Side-chain preferences of a minibinder against a bacterial MarR family regulator

A surface that mixes exposed hydrophobic groups with long, flexible, basic side chains poses an awkward chemical problem, because a binder must cover the former without leaving the latter cut off from both water and a polar partner. The site studied here, on a bacterial MarR family EPS-associated transcriptional regulator, was of this kind, and it spread across both helices and strands. All structures and binding outcomes below were predicted by computer from the modelled interface, and none was measured.

The target sequence, possibly a single domain of the protein, was: MTEKQTKSGSKVNTEVTLQVMAHLQENPKDTQRQIAGKLGVSLGSINYCIKALISKGFLKVENFRKSSNKLGYTYLLTPSGIHEKTNLTVSFLKRKQREYVELEAEISALRAEVAKMEEQERREPE

The starting minibinder, 82 residues long, was: MSAFEKGMKKLLKKLEKLEKETKKDPKAENIYENVKGMTAIIKDNISVYESGDYTKEQEQEMRDFYNFASDLYAILLKKFNQ

Predicted starting complex, target first:
């Protein structure tokens, strides 16, 4: 589980990895260009992510011949890939829960400040 | 023969060799499965390319996969030789 909050722009994005795995689970026949377009992520990032997932044993590429002469292949999550997706989902959820708590506290503080300003205006008769 | 078709045929020979080597090694099952998949796909792509019966989109898909498979082959070969 990662403890790091991402403020810089150069880290491997756990969110993108999870999005790719989730997308492939529902759309195993999408090309890398289709995945990139649907997720709003660069083709290079998708390419890198898929190569890394295959290298780690979480994904495999498989030929899928649909008809007489049409191109077809799939990216399939391996059993270890499904387990890793679960781990990434839990990690991502925990990060989002922390972000939600932090945002809620910030909103509460701002609401209190606004209420204080409005009370002061009511108490200025002159 | 185009440079692209020549490149795919060269990659196919490399993949077939690695497929045979990884098939014999029980520790290399993940590598074998992916090399087997890439071998089959490159074979089909060569056949489609030689037929001349493909759209511009399909040609782009063949070229994208060739570049991807070339990179992945190098990664998997390095892993296998470690």
């Amino acid at each position: 589980m990662t403890e790091k909050q991402t403020k810089s722009g150069s880290k491997v994005n756990t969110e993108v990895t999870l999005q790719v795995m989730a997308h492939l689970q529902e759309n195993p026949k999408d090309t890398q260009r289709q995945i990139a377009g649907k997720l709003g992520v660069s083709l290079g990032s998708i390419n890198y992510c898929i190569k890394a997932l295959i290298s780690k044993g979480f994904l495999k590429v498989e030929n899928f011949r649909k008809s007489s002469n049409k191109l077809g292949y799939t990216y399939l999550l391996t059993p270890s890939g499904i387990h890793e997706k679960t781990n990434l989902t839990v990690s991502f959820l925990k990060r989002k829960q922390r972000e939600y708590v932090e945002l809620e506290a910030e909103i509460s503080a701002l609401r209190a400040e606004v209420a204080k300003m409005e009370e002061q205006e009511r108490r200025e008769p002159e | 023969m185009s440079a692209f078709e020549k490149g795919m045929k060269k990659l196919l020979k490399k993949l077939e060799k690695l497929e045979k080597e990884t098939k014999k090694d029980p520790k290399a099952e993940n590598i074998y499965e992916n090399v087997k998949g890439m071998t089959a796909i490159i074979k089909d792509n060569i056949s489609v390319y030689e037929s001349g019966d493909y759209t511009k989109e399909q040609e782009q898909e063949m070229r994208d996969f060739y570049n991807f498979a070339s990179d992945l082959y190098a990664i998997l070969l390095k892993k296998f030789n470690q």

The binder met the site with its second and third helices. Helix 2 lay mainly along the target's strands, while helix 3 reached across to its helices.

The first design carried L72F in helix 3, where the leucine had rested against target Ile54. Computed binding went down sharply. The phenylalanine touched target Lys51 as well as Ile54, but binder Phe68 exchanged target Tyr75 for Gln32, and binder Ile75 lost target Lys51. The larger ring probably crowded its neighbours out of position, and the leucine was retained.

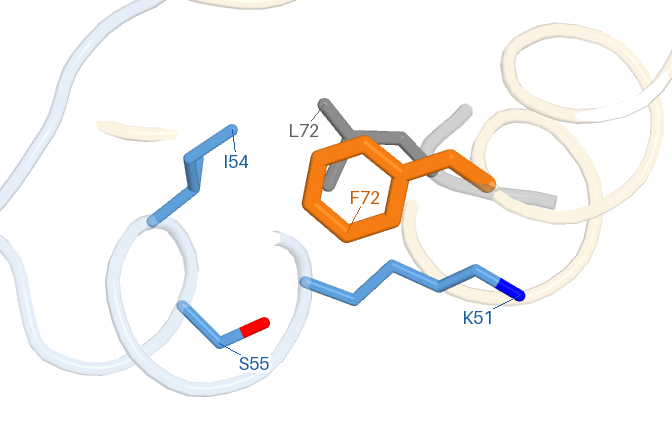
L72F beside target Lys51, Ile54 and Ser55, with the old side chain in gray, the new one in orange and target residues in blue. The close-ups each come from a single predicted structure, whose polar contacts are dashed; some don't hold up in repeat predictions, and the text doesn't count them.

One turn earlier, F68I replaced a ring that sat among target Ile50, Lys51 and Tyr75. The result was a large predicted loss against the starting design, which stayed in place. The variant could not be positioned reliably on the target, so its contacts were unknown. Isoleucine, short and branched close to the backbone, may have been unable to fill the space the ring had occupied.

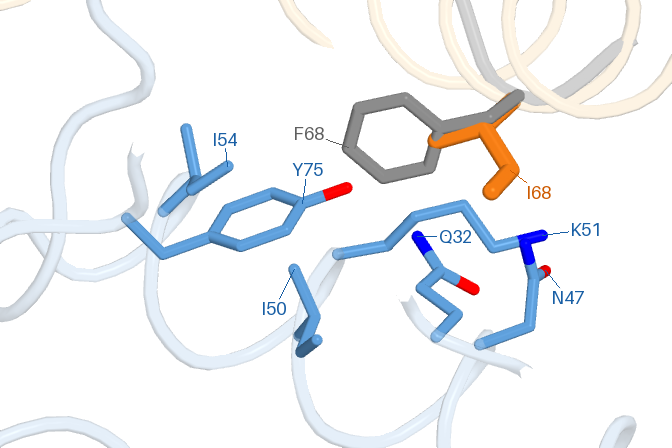
F68I laid onto the earlier design's pose, with target Gln32, Asn47, Ile50, Lys51, Ile54 and Tyr75.

In helix 2, D44N altered an aspartate that hydrogen-bonded to target Asn63 and formed a salt bridge with Arg65. The modelled interaction got stronger, and this became the best design so far. The asparagine gave up both partners, hydrogen-bonding instead to the backbone of target Asn69 and Leu71 and lying against Lys70 and Leu71. An amide can both donate and accept hydrogen bonds, which plausibly suited this stretch of main chain.

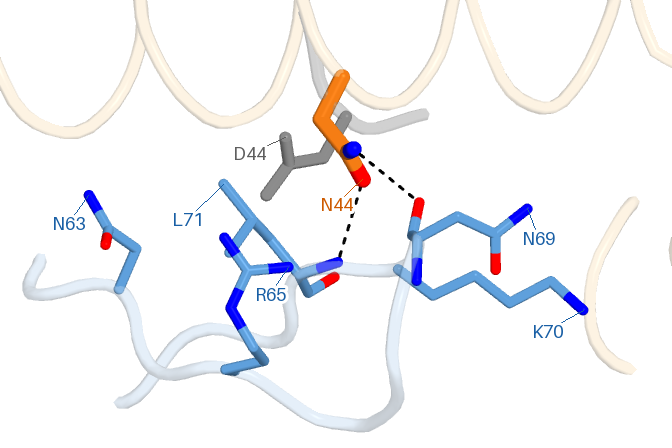
D44N with target Asn63, Arg65, Asn69, Lys70 and Leu71.

On that background, I41V+F65E changed two residues that touched target Tyr73, one from each helix, with the isoleucine also meeting target Asn63. The pair came out ahead in the prediction and joined D44N in the best design so far. Binder Val41 kept both contacts and added target Gly72. Binder Glu65 stayed against Tyr73, made a backbone hydrogen bond with it and formed a salt bridge with target Lys70. Nearby, binder Asn34, Met38 and Asn45 gained contacts with target Val61, Tyr73 and Lys70, respectively. A smaller hydrophobic group and a complementary charge may have seated the helices better on the strands, although neither swap was tested alone.

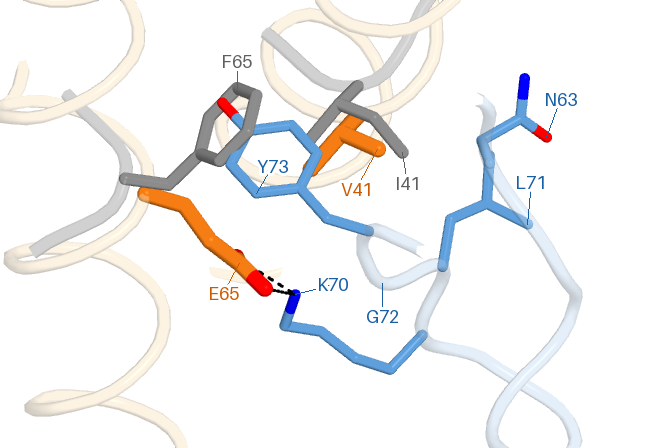
I41V+F65E with target Asn63, Lys70, Leu71, Gly72 and Tyr73.

G37Y+N45W introduced two aromatic residues into helix 2. The glycine had only grazed target Val61, Glu62, Asn63 and Tyr73, while the asparagine had hydrogen-bonded to target Lys70. This design fell far behind the best so far in the prediction and was dropped. The tyrosine lay against Val61, Glu62 and Asn63, but the tryptophan made little contact. Binder Glu65 lost its salt bridge to Lys70, and binder Ala40 and Val41 parted from Asn63. Added bulk, the loss of the lysine's polar partners, or both could have been responsible.

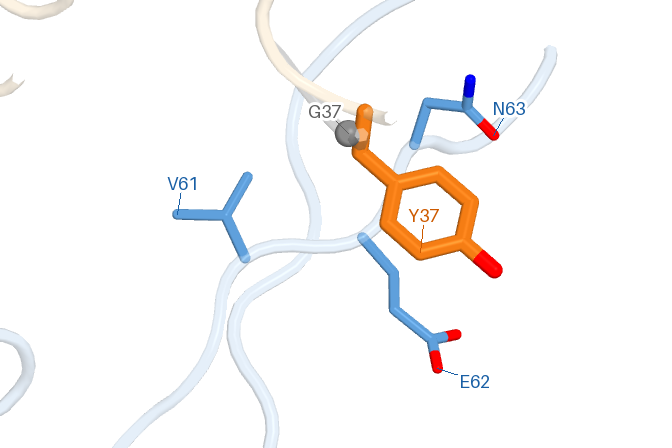
G37Y with target Val61, Glu62 and Asn63.

G37N+F68L changed the same lightly engaged glycine together with the ring that contacted target Ile50, Lys51, Tyr73 and Tyr75. Computed binding was about the same, and neither swap was kept. The leucine preserved the ring's contacts. The asparagine hydrogen-bonded to target Asn63 and the backbone of Val61, while binder Asn34, Met38 and Ala40 lost some packing. Leucine branches farther from the backbone than isoleucine and may therefore have fitted position 68 better, though compensation by the asparagine could not be excluded.

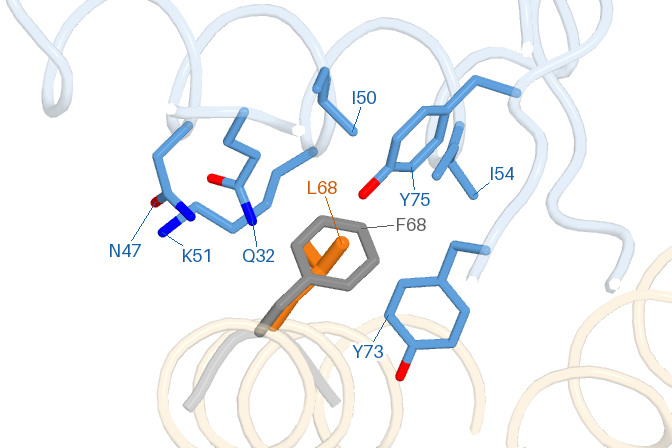
F68L among target Gln32, Asn47, Ile50, Lys51, Ile54, Tyr73 and Tyr75.

D71G removed a helix 3 carboxylate that was paired with target Lys51. The prediction hardly moved, so the aspartate stayed. Glycine scarcely reached the lysine, and binder Asp64 gained packing against target Arg33. The salt bridge was apparently worth little, as is common where water competes for both charges.

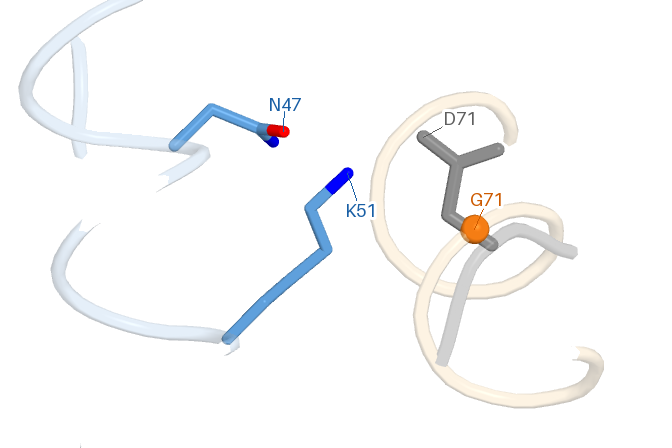
D71G with target Asn47 and Lys51.

A turn farther along, I75L exchanged a side chain that also leaned on target Lys51. The modelled interaction held steady, and the swap was set aside. The leucine touched target Ser55 instead, suggesting an even trade of peripheral contacts.

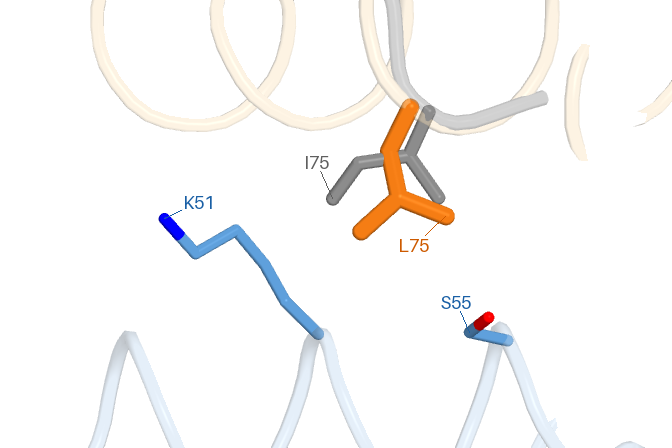
I75L with target Lys51 and Ser55.

Near the start of helix 3, Q58E put a charge on a residue that only skirted target Ser67, Asn69 and Lys70. There was no clear predicted gain or loss, and the glutamine remained. The glutamate lay against Lys70, as did binder Val48, and binder Asp53 made a backbone hydrogen bond to it. However, binder Asn45 let go of that lysine and binder Glu65 switched to target Lys66, so the new interactions seemed merely to replace old ones.

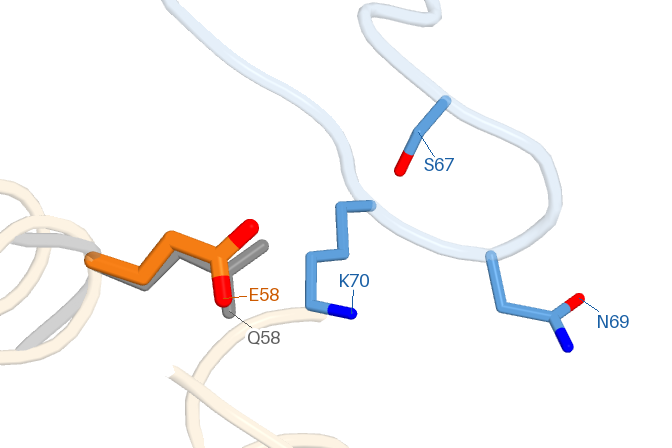
Q58E with target Ser67, Asn69 and Lys70.

N44E replaced the amide that bonded to the backbone of target Asn69 and Leu71. The design came out level in the prediction and was not adopted. The glutamate kept the Leu71 hydrogen bond and the packing on target Lys70 and Leu71 while forming a salt bridge with Arg65, although binder Ala40 and Val41 lost target Asn63. Negative charge was therefore tolerated here. The original aspartate may have fared worse because, unlike asparagine and glutamate, it did not engage the Lys70–Leu71 segment.

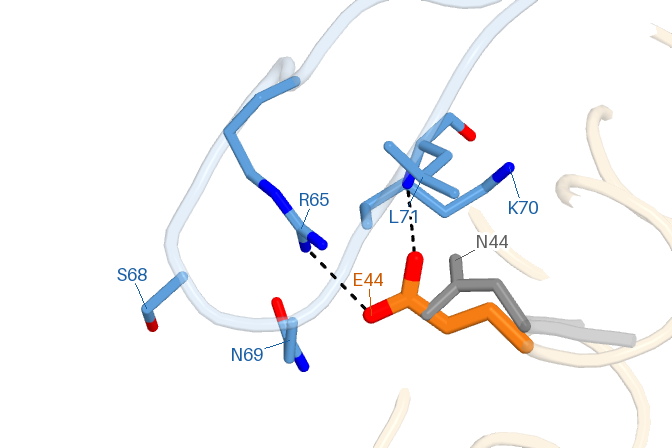
N44E with target Arg65, Ser68, Asn69, Lys70 and Leu71.

A40T enlarged a helix 2 residue that rested on target Asn63. Computed binding was essentially unchanged, and the alanine was kept. The threonine made the same contact, and its hydroxyl appeared to find no partner on the target.

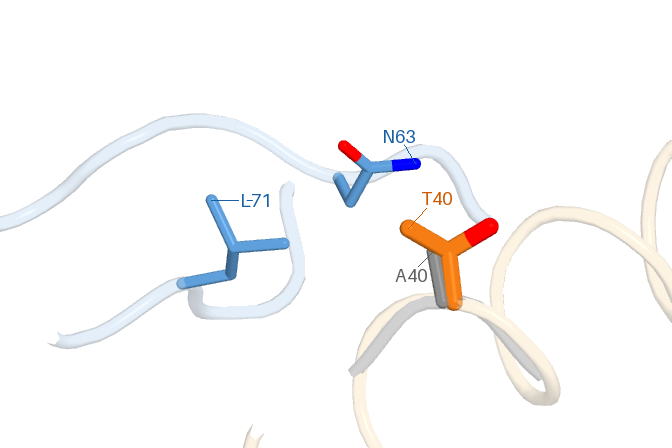
A40T with target Asn63 and Leu71.

Q58I placed a hydrophobic group where the glutamine had brushed target Ser67, Asn69 and Lys70. The swap was expected neither to help nor to hurt, and it was left out. The isoleucine settled against Lys70, but contact with a flexible lysine at the rim probably offered little, as with glutamate at this position.

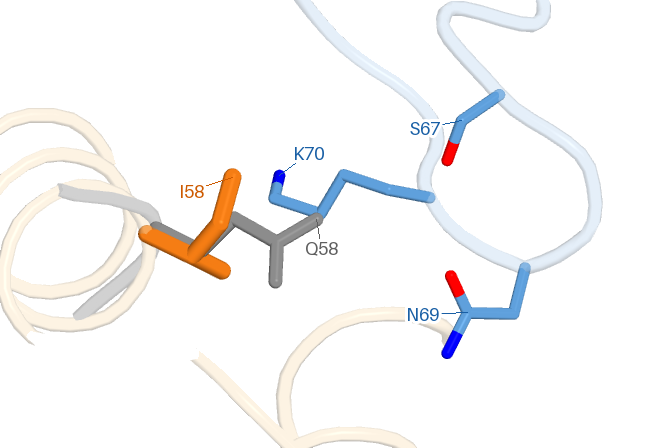
Q58I with target Ser67, Asn69 and Lys70.

K36A shortened a helix 2 lysine that had only marginal contact with target Asn63. The modelled interaction was much as before, and the lysine stayed. Alanine was similarly remote, consistent with a position facing mostly solvent.

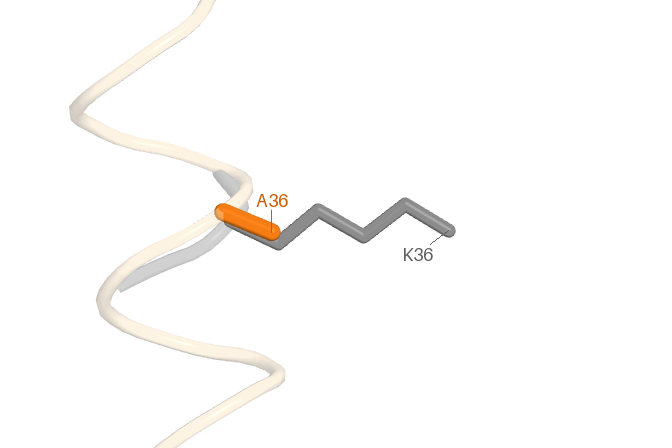
K36A, with no target residue close enough to be drawn.

In helix 3, A69G+D71E changed an alanine at the fringe of target Tyr73 and the aspartate paired with target Lys51. The two designs tied in the prediction, so the best so far stood. The glycine remained marginal, and the glutamate preserved the salt bridge. Elsewhere, binder Gln58 gained a hydrogen bond to target Asn69, and binder Asn34 lost its packing on target Val61. The flexible lysine could presumably accommodate an acid of either length.

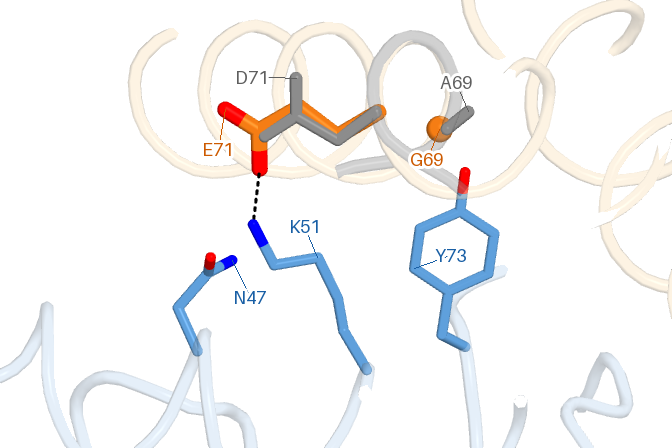
A69G+D71E with target Asn47, Lys51 and Tyr73.

K36E+I42P altered two helix 2 residues that hardly reached target Asn63 and Tyr73, respectively. Computed binding stayed about level, and the pair was not carried forward. Neither new residue engaged the target more closely. Binder Gly37 and Met38 gained backbone hydrogen bonds to the strands, while binder Glu65 lost its own and binder Ala40 and Val41 left Asn63. These shifts may have cancelled, but proline usually strains a helix, so its apparent tolerance deserved caution.

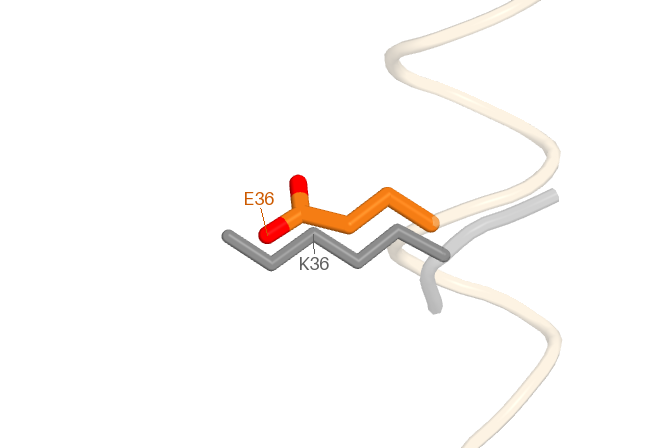
K36E, with no target residue near enough to be shown.

N45D converted the amide that hydrogen-bonded to target Lys70 into a carboxylate. The prediction showed no appreciable difference, and the asparagine was retained. The aspartate formed a salt bridge with the lysine, but binder Glu65 already supplied one, so a second acid may have added little.

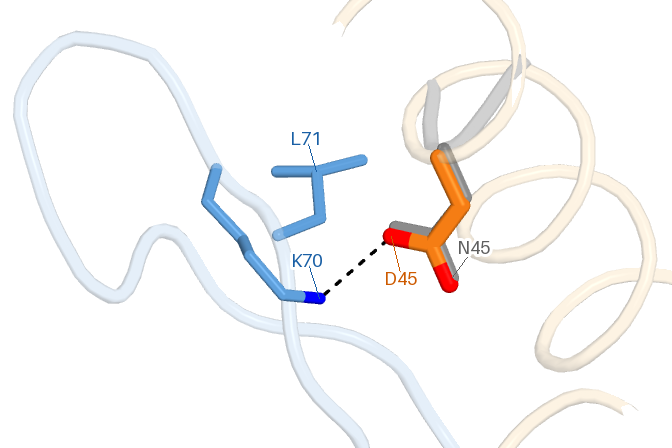
N45D with target Lys70 and Leu71.

N34M replaced a helix 2 residue that lay against target Ile54, Lys60 and Val61 and hydrogen-bonded to the Val61 backbone. The modelled interaction was neither stronger nor weaker, and the swap was not taken up. Methionine kept the packing without the hydrogen bond. Helix 3 gained contacts with target Arg33, Lys51 and Ser55, which perhaps offset those that helix 2 lost with target Asn63 and Tyr73.

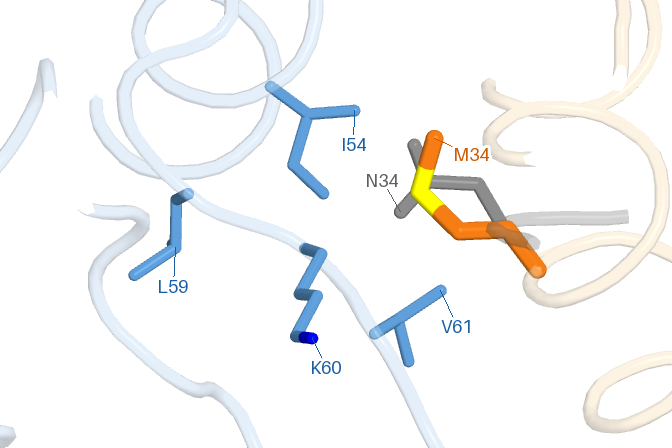
N34M with target Ile54, Leu59, Lys60 and Val61.

The best design overall was I41V+D44N+F65E, which came out far ahead of the start in the prediction and had a confidently modelled interface. Its sequence was: MSAFEKGMKKLLKKLEKLEKETKKDPKAENIYENVKGMTAVIKNNISVYESGDYTKEQEQEMRDEYNFASDLYAILLKKFNQ

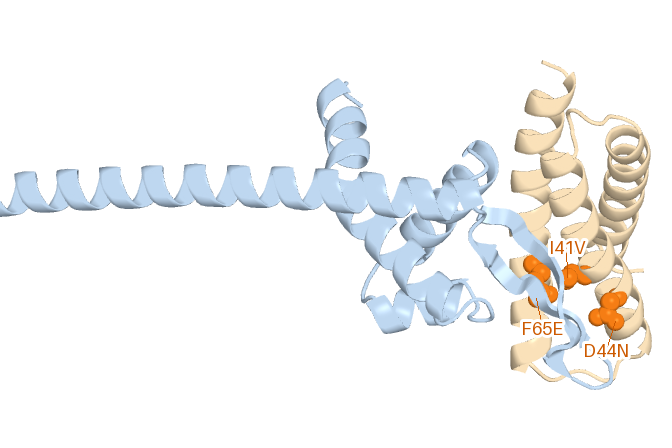
The whole final complex, with the target in pale blue, the binder in pale orange and the side chains that differ from the start as orange spheres.

Taken together, the predictions favored a binder with hydrophobic residues on the target's helical patch and polar residues along its strands. On the patch around target Ile50, Lys51 and Ile54, binder position 72 suited leucine, and position 68 suited phenylalanine or, in the one pairing tested, leucine. Along the strands, position 44 did best with asparagine or glutamate reaching the backbone of target Leu71. Valine at 41 together with glutamate at 65 was favored beside target Tyr73 and Lys70, with asparagine or aspartate at 45 as a further partner for that lysine. Binder positions 34, 36, 40, 58, 71 and 75 accepted the swaps tried without predicted gain, and an extra salt bridge was no guarantee of improvement. The changes to avoid, as judged by the predictions, were isoleucine at 68, phenylalanine at 72, and large aromatic residues placed together at 37 and 45.